# Side-chain replacements in an antibody Fv against a Spongiibacter HPt domain-containing protein

The antibody covered a helical surface of an HPt domain-containing protein from Spongiibacter. A histidine, an isoleucine and several alanines and serines made up its middle, with acidic residues around them. All structures and outcomes here were computed, and none was measured.

Target sequence: MYGRIFTVPNPSHQDINEELRQLQRDYIKKLPGRVTQLVEAWTSNLAQPKEETLQDIYRQAHTIAGTSGVLGIDEVSQAARAIEQVIKERESNDSLSAEETSAAQHSIDILRELSTSSEIKIREINLQRR

Starting Fv: VH: EVQLVQSGAELKKPGESLKISCKASGYSFNHLVIVWVRQMPGEGLEWMGSIFSPFTYTRYSLSFEGRVTFSVDKSTTTAYLQWSSLKVSDSAIYYCARLLAPGPDVRILDPWGQGTLVTVSS VL: DIVMTQSPSSLSASVGDRVTITCRASQSIGNELNWYQQKPGKAPKVLIYAASSLQSGIPSRFSGSGSGSHFTLTISSLQPEDFATYYCQEDVSPLWATFGQGTKVEIK

A model of the two together, with the target as the first chain:
Amino acid sequence: MYGRIFTVPNPSHQDINEELRQLQRDYIKKLPGRVTQLVEAWTSNLAQPKEETLQDIYRQAHTIAGTSGVLGIDEVSQAARAIEQVIKERESNDSLSAEETSAAQHSIDILRELSTSSEIKIREINLQRR
Amino acid sequence: EVQLVQSGAELKKPGESLKISCKASGYSFNHLVIVWVRQMPGEGLEWMGSIFSPFTYTRYSLSFEGRVTFSVDKSTTTAYLQWSSLKVSDSAIYYCARLLAPGPDVRILDPWGQGTLVTVSS
Amino acid sequence: DIVMTQSPSSLSASVGDRVTITCRASQSIGNELNWYQQKPGKAPKVLIYAASSLQSGIPSRFSGSGSGSHFTLTISSLQPEDFATYYCQEDVSPLWATFGQGTKVEIK
Repeated sequence: MYGRIFTVPNPSHQDINEELRQLQRDYIKKLPGRVTQLVEAWTSNLAQPKEETLQDIYRQAHTIAGTSGVLGIDEVSQAARAIEQVIKERESNDSLSAEETSAAQHSIDILRELSTSSEIKIREINLQRR
Repeated sequence: EVQLVQSGAELKKPGESLKISCKASGYSFNHLVIVWVRQMPGEGLEWMGSIFSPFTYTRYSLSFEGRVTFSVDKSTTTAYLQWSSLKVSDSAIYYCARLLAPGPDVRILDPWGQGTLVTVSS
Repeated sequence: DIVMTQSPSSLSASVGDRVTITCRASQSIGNELNWYQQKPGKAPKVLIYAASSLQSGIPSRFSGSGSGSHFTLTISSLQPEDFATYYCQEDVSPLWATFGQGTKVEIK
């Protein structure tokens, strides 16, 4: 029954590592919802291509890639970065070519699968600063 | 447009290693999904696994996991299928195909490579 | 894993016959099913995607139907060049591609 006793916090390296693990757990819980939101934006773009929609997909992918990378969730970060790169490197401002669409679609599909995986890999993060 | 050209036929002995190639041409992006398919003599198509080139993300069928390795050289848009130790039972035709995703919930194997015949015998 | 089961395993037919091939999935796959044709000594080629969409360049005598777990490929009037083996393939999960065991169509 230990762990139910509320005590005054004692700051330590263990407390910092526990805060990191809590951030990782919280993010993993939210990840499916963020990916669903990205998929909805992607579906809207496929129905009505616009530069505005593509830039929104880019921003969402950029955020997922950055946050996942900082938290050591590297496969999610890499899948989101692949989406980001396809949009960034597109030839036309307001649309994607067939090949660009296929590339982004694969990355989105992989990201969806990872976001619901029971085996998300987390890299060990060194919390030591200068 | 996109073409997949596979390496030539191989005649090998059991225990030898082998690496066969699938070169994509007519597409300048390193964002391909390549699928490997085995067809044993007189038999059907058997999915071996797939590789997504941007970050070398792989899926292996349970039958092939641990038995083969997929890889990609992004600079040449070439995919590879590799065995560390061939068995006689690896004798088959091996195809590569590009997985095209023209939209959500649609994924098509098109085009296919011409196939690589691998014969493993004592 | 999704198991794809085709029937029949083989059939004999004459030029001009209507041919029907079935494919069953072990679970519902919506319309995420493709059909391929393979002639002897050749690589497969896609005929139909999304259960019923005809690939560009494929003759209109080929058609697909079905959804969920039961699918059919129909050749309305068999031609000499249609003697081949036909495969269904599911594309539900990213990077997965499970094939049926194939249906060989032979001349009677």

Numbering is sequential along each chain. Antibody residues carry VH or VL, and unprefixed residues belong to the target. Each variant was made from the baseline, the best design up to that point.

1. The first variant combined VH Y27M, VH F52L and VH L99F. In CDR-H1, VH Y27 had touched E99 and hydrogen-bonded to its backbone; in CDR-H2, VH F52 had covered H106, S107 and I110; in CDR-H3, VH L99 had held H106. Predicted affinity was lower than the starting design's. VH F99 kept the packing and backbone hydrogen bond to H106, but VH M27 left E99 and VH L52 reached only H106. Losing either aromatic ring may have mattered.

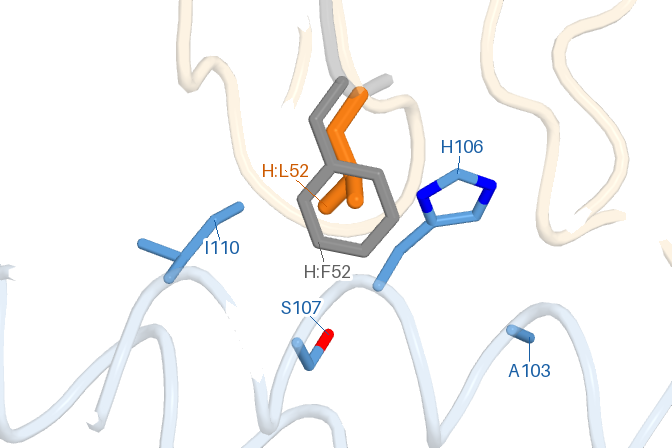
VH F52L is shown with A103, H106, S107 and I110, with the old side chain gray, the new one orange and target residues blue. Here and below, any dashes link polar atoms that lie close in one sampled model; the description keeps to bonds found in a majority of the models.

2. VH V33A shortened a CDR-H1 side chain that lay against H106. The variant outperformed the starting design in silico and became the baseline. Alanine still touched H106, while VH F29 and VH F52 gained contact with A103. The smaller residue may have let these rings settle closer, outweighing losses that included the VH Y27 hydrogen bond.

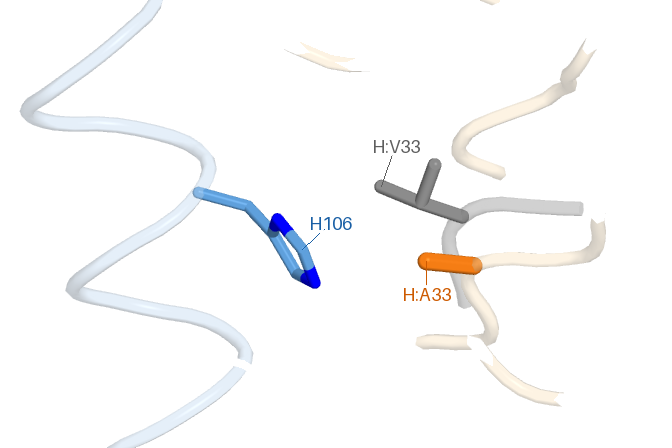
VH V33A is shown beside H106.

3. VH F52Y added a hydroxyl to the ring covering A103, H106, S107 and I110. Predicted affinity was essentially unchanged, and the baseline stayed. Tyrosine hydrogen-bonded to S107 and the A103 backbone, perhaps only repaying the cost of removing its hydroxyl from water.

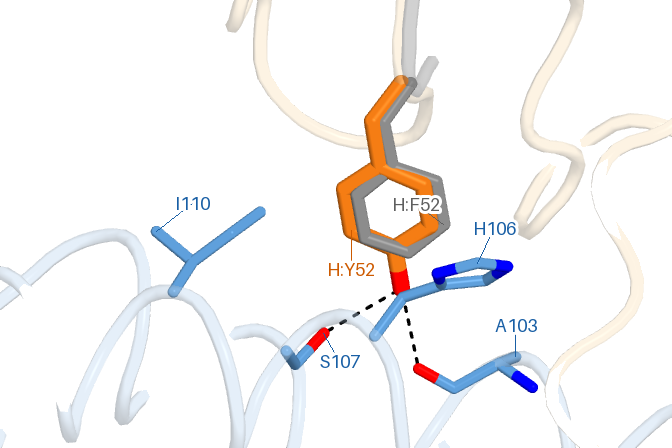
VH F52Y is shown with A103, H106, S107 and I110.

4. VL S93N replaced a CDR-L3 serine that grazed E113. It underperformed in silico and was dropped. Asparagine made no lasting target contact, while VL L95 regained I110. These small changes did not explain the decline.

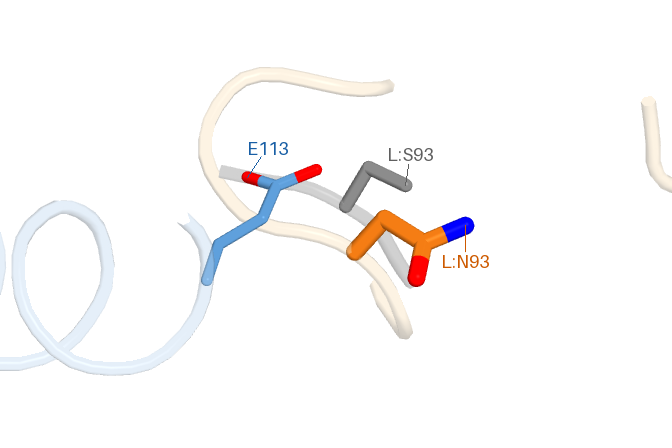
VL S93N is shown beside E113.

5. VH Y27R, VH Y57N and VH P102K came together. The tyrosines had touched E99 and I110, respectively, and the CDR-H3 proline had skimmed L46 and T101. Predicted affinity was far lower, so none was kept. VH N57 still met I110, but neither positive side chain found a steady partner, and VH F29 lost E100 and A103. Reduced aromatic packing or a looser loop may have contributed.

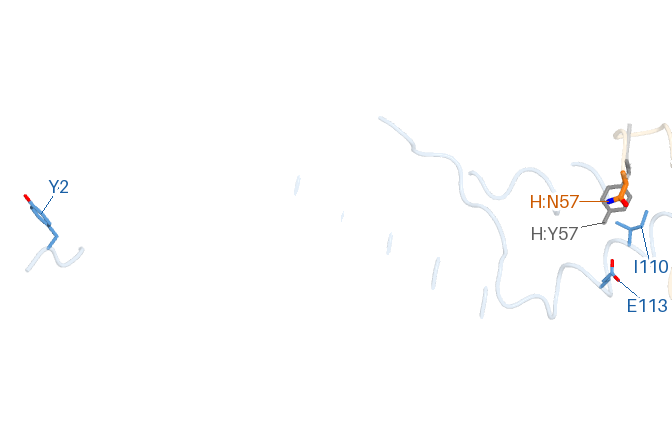
VH Y57N is shown with the target's Y2, I110 and E113.

6. VH F52Y returned with VH Y57F and VH A101V. VH F52 had spanned the helix from A103 to I110, VH Y57 had touched I110, and VH A101 had contacted S102, Q105 and H106. The combination underperformed in silico and was discarded. Valine added packing against S102, but VH Y52 hydrogen-bonded to H106 and lost A103 and S107, while VH A33 and VH F55 also shed contacts. The extra bulk may have shifted the fit around H106.

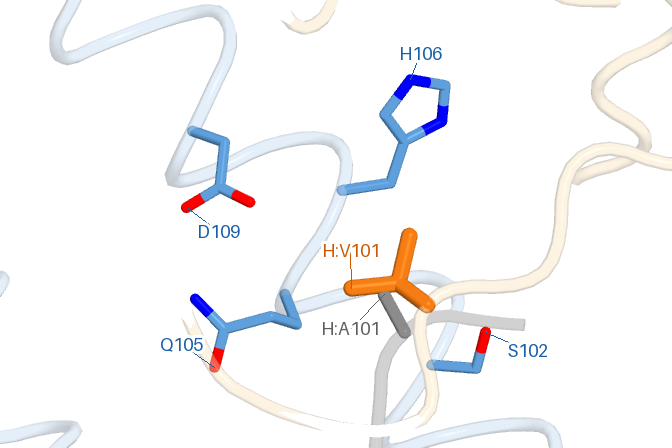
VH A101V is shown with S102, Q105, H106 and D109.

7. VH H31Y and VH R107K next accompanied VH F52Y. VH H31 had touched A103, VH F52 had covered its usual helical patch, and VH R107 in CDR-H3 had formed a salt bridge with D109. Predicted affinity was higher, and all three entered the baseline. VH Y31 reached V86 as well as A103, VH Y52 hydrogen-bonded to S107 and the A103 backbone, and VH K107 preserved the bridge. Since VH F52Y alone had been neutral, the gain probably required at least one of its companions.

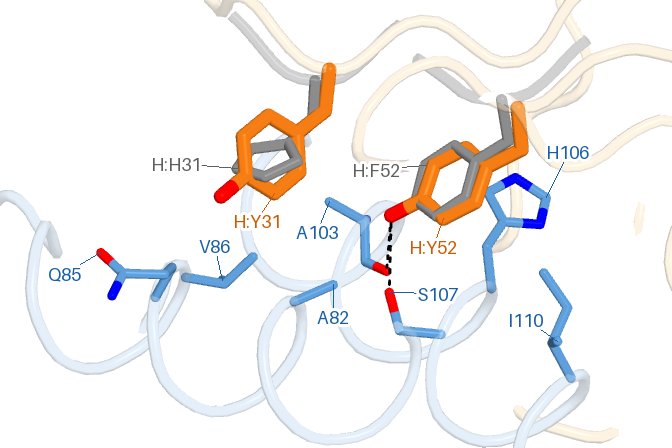
VH F52Y and VH H31Y are shown with V86, A103, H106, S107 and I110.

8. This variant carried VH F55H, VH Y57F and VH K107P. In CDR-H2, VH F55 had rested on Q78, A79, A82 and I110, and VH Y57 on I110; VH K107 had paired with D109. It underperformed severely in silico and was set aside. No reliable binding arrangement emerged, so new contacts could not be read. Proline cannot form the salt bridge, and histidine may have been too polar for the alanine patch.

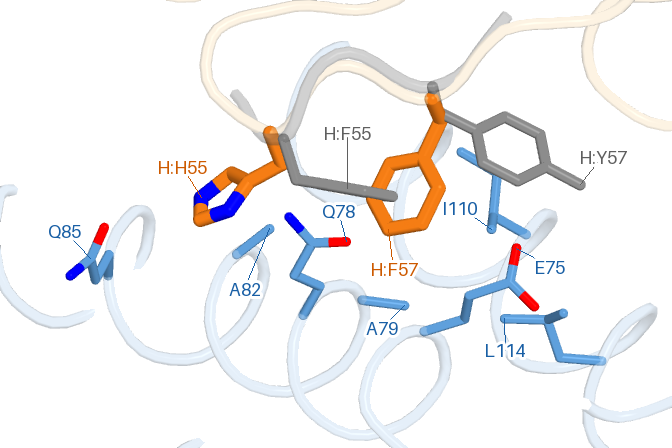
VH F55H and VH Y57F are shown with Q78, A79, A82 and I110.

9. VH Y52F, VH R59N and VH L100Y altered the tyrosine bonded to A103 and S107, the CDR-H2 arginine paired with E113, and a CDR-H3 leucine brushing S102 and H106. With far lower predicted affinity, the variant was dropped. VH F52 kept the packing without the hydrogen bonds, VH Y100 met S102, and VH N59 lost contact. Because phenylalanine and tyrosine had earlier been interchangeable at VH 52, the missing salt bridge was a likelier cause, though it was not isolated.

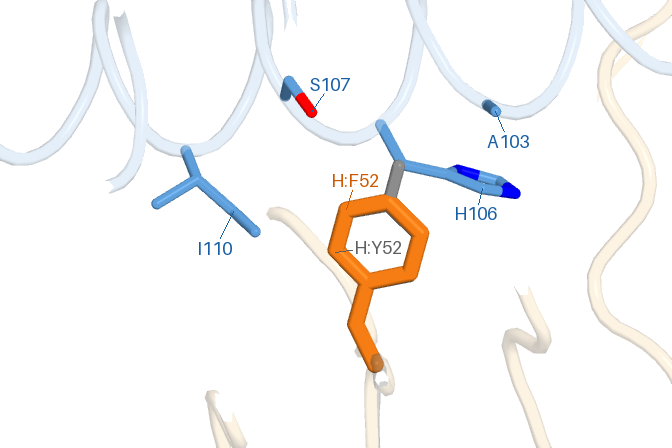
VH Y52F is shown with A103, H106, S107 and I110.

10. VL S93R put a long, positive side chain where serine grazed E113. The variant matched the baseline in silico and was not adopted. Arginine formed a salt bridge with E113, which may have added little because VH R59 already paired with that glutamate.

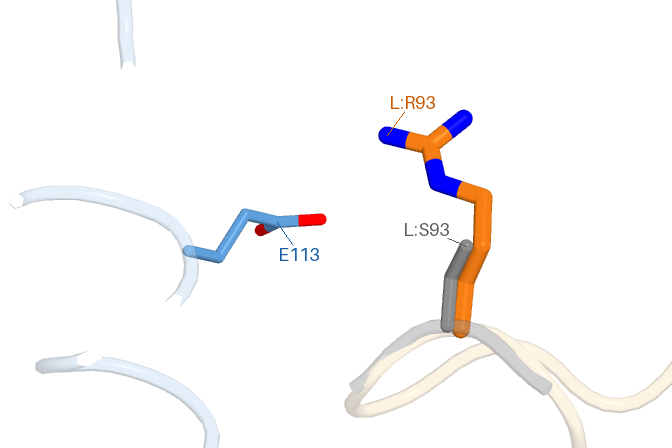
VL S93R is shown beside E113.

11. VH Y52H replaced the ring that covered A103, H106, S107 and I110 and hydrogen-bonded there. Predicted affinity was far lower, and tyrosine stayed. Histidine touched only H106 and I110. Since phenylalanine had managed without hydrogen bonds, the smaller, more polar ring probably fell short in packing.

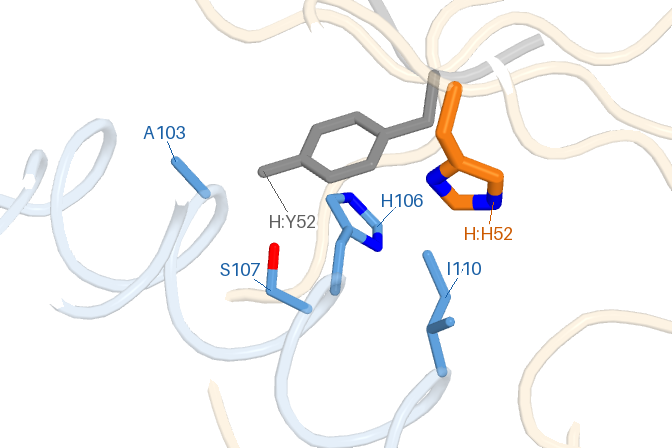
VH Y52H is shown with A103, H106, S107 and I110.

12. VH F29I, VH G103D and VL L95F changed three loops. VH F29 had lain against E99, E100 and A103, while VH G103 had only brushed Q105, and VL L95 had grazed H106 and I110. The variant underperformed by a wide margin in silico and was discarded. The modelled antibody sat differently, with VH I29 on I16 and L127, VH D103 on L23, and VL F95 on H62, G66, T67 and V70. This suggested that the original fit had been disrupted, without showing which replacement was responsible.

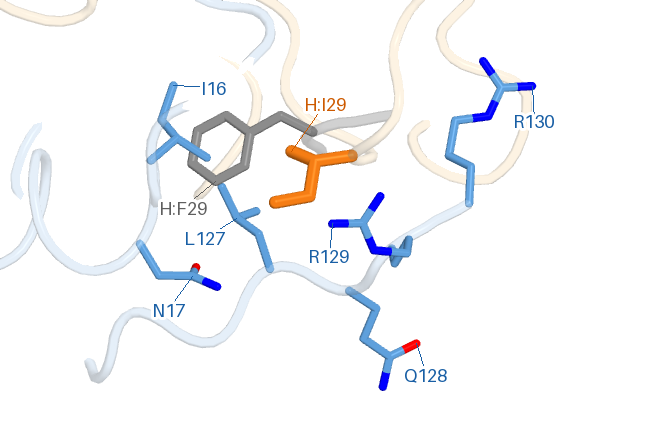
VH F29I is shown with I16 and L127, with the baseline antibody overlaid on the variant's pose.

13. VH L99H, VH A101S and VH G103R all lay in CDR-H3. VH L99 and VH A101 had packed against the helix, their backbones hydrogen-bonding to H106 and S102, respectively; VH G103 had skimmed Q105. Predicted affinity was much lower, leaving the baseline in place. VH H99 scarcely reached H106, VH S101 kept its hydrogen bond but lost its packing, and VH R103 merely grazed S102. More polar side chains apparently suited this close-fitting loop poorly.

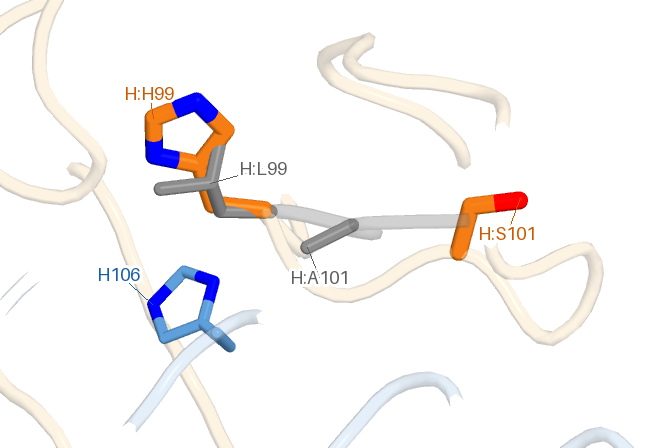
VH A101S and VH L99H are shown with H106, with the baseline antibody overlaid on the variant's pose.

14. VH F55Y, VH P104G and VL L95S replaced the ring on Q78, A79, A82 and I110, the proline on L46 and Q105, and the leucine near H106 and I110. In silico the set underperformed, and it was not retained. VH Y55 kept its packing and hydrogen-bonded to S107, but VH G104 and VL S95 made only faint contacts, VH Y52 lost A103, and VH Y27 lost E99. A more flexible CDR-H3, or competition between the tyrosines near S107, could have outweighed the new bond.

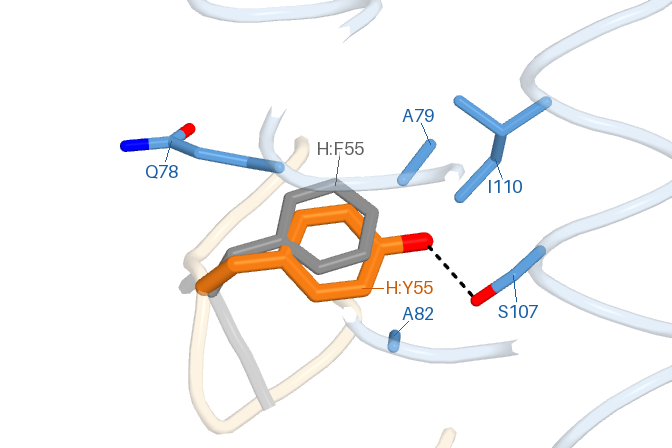
VH F55Y is shown with Q78, A79, A82, S107 and I110.

15. VH Y31V, VH Y52G and VH K107P changed the ring on V86 and A103, the ring spanning A103 to I110, and the partner of D109. Predicted affinity was far lower, and all were dropped. The antibody could not be placed with confidence, plausibly because two aromatic contacts and a salt bridge had been removed together.

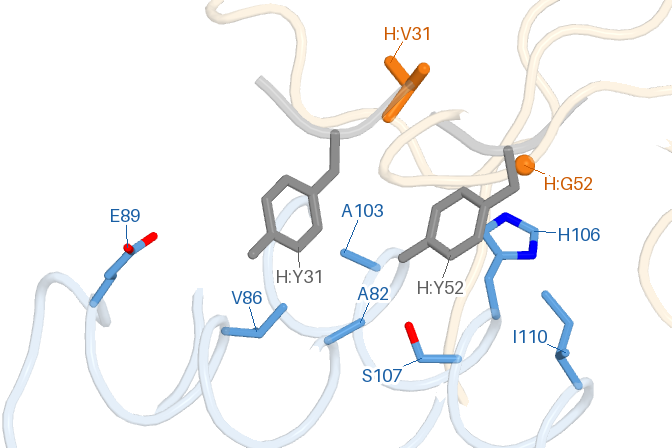
VH Y52G and VH Y31V are shown with V86, A103, H106, S107 and I110, with the variant overlaid on the baseline's pose.

16. VH F29H, VH R59W and VH G103N replaced the ring against E99, E100 and A103, the arginine paired with E113, and the glycine near Q105. This variant greatly underperformed in silico and was not kept. Its position was too uncertain to assign contacts. Tryptophan could not supply the charge pair, and the loop may have needed glycine's backbone freedom, but neither effect was tested alone.

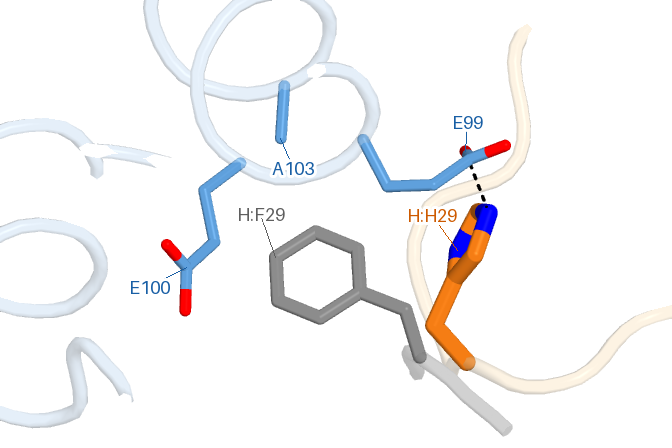
VH F29H is shown with E99, E100 and A103.

17. VH L100F joined VL S93R and VL W96T. The leucine had brushed S102 and H106, the serine had grazed E113, and the CDR-L3 tryptophan had made no lasting target contact. Predicted affinity was higher, and all three were carried forward. VH F100 lay against A98, E99 and S102, VL R93 formed a salt bridge with E113, and VL T96 stayed out of steady contact. VH A101 gained a backbone-to-backbone hydrogen bond with S102 and VH P102 reached A98, although the loop lost some packing on Q105 and H106. With VL S93R neutral alone, the new ring was a plausible contributor, but an indirect effect of VL W96T remained possible.

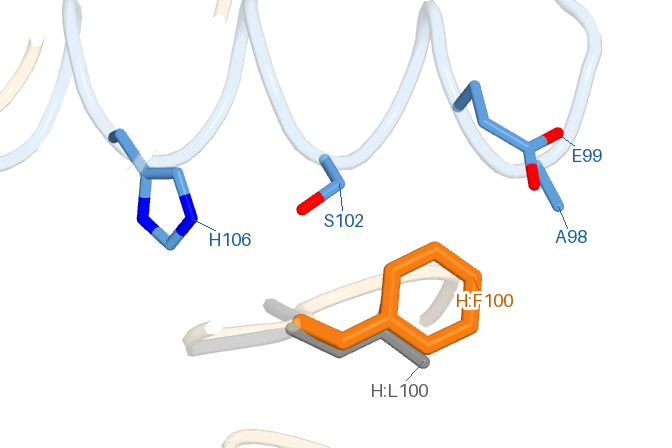
VH L100F is shown with A98, E99, S102 and H106.

Variant 17 was the best design overall, with far higher predicted affinity than the start. It carried VH H31Y, VH V33A, VH F52Y, VH L100F, VH R107K, VL S93R and VL W96T.

Final Fv: VH: EVQLVQSGAELKKPGESLKISCKASGYSFNYLAIVWVRQMPGEGLEWMGSIYSPFTYTRYSLSFEGRVTFSVDKSTTTAYLQWSSLKVSDSAIYYCARLFAPGPDVKILDPWGQGTLVTVSS VL: DIVMTQSPSSLSASVGDRVTITCRASQSIGNELNWYQQKPGKAPKVLIYAASSLQSGIPSRFSGSGSGSHFTLTISSLQPEDFATYYCQEDVRPLTATFGQGTKVEIK

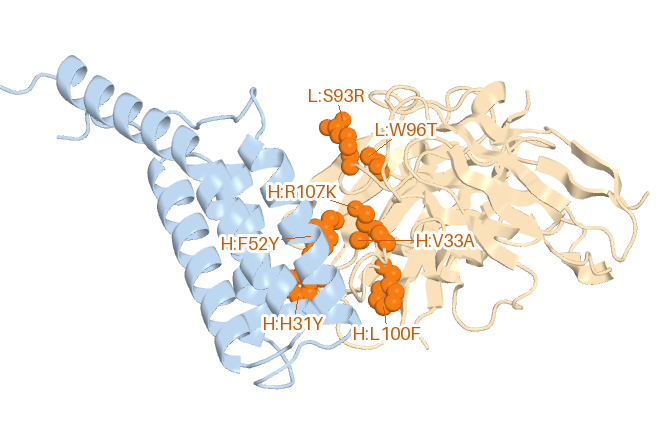
The final complex is shown with the target pale blue, the antibody pale orange and the side chains that differ from the start as orange spheres.

The predictions favored aromatic cover over the target's helices: tyrosine or phenylalanine at VH 52 across H106, S107 and I110, phenylalanine at VH 55 over A79 and A82, and tyrosine at VH 57 against I110. Rings at VH 31 and VH 100 extended that cover, and VH Y31 also hydrogen-bonded to E89 in the final model, although neither replacement was tested alone. Near H106 and S102, they favored a small alanine at VH 33 and the nonpolar VH L99 and VH A101 with their backbone hydrogen bonds. At the acidic rim, the best design kept positive partners: VH R59 for E113, VH R98 for E99 and VH K107 for D109.

The predictions argued most directly against histidine at VH 52 and asparagine at VL 93. Combined replacements also cautioned against removing salt bridges, making the CDR-H3 contacts more polar, or replacing the prolines and glycine at VH 102 to 104. An added hydrogen bond or salt bridge was not in itself enough to raise predicted affinity.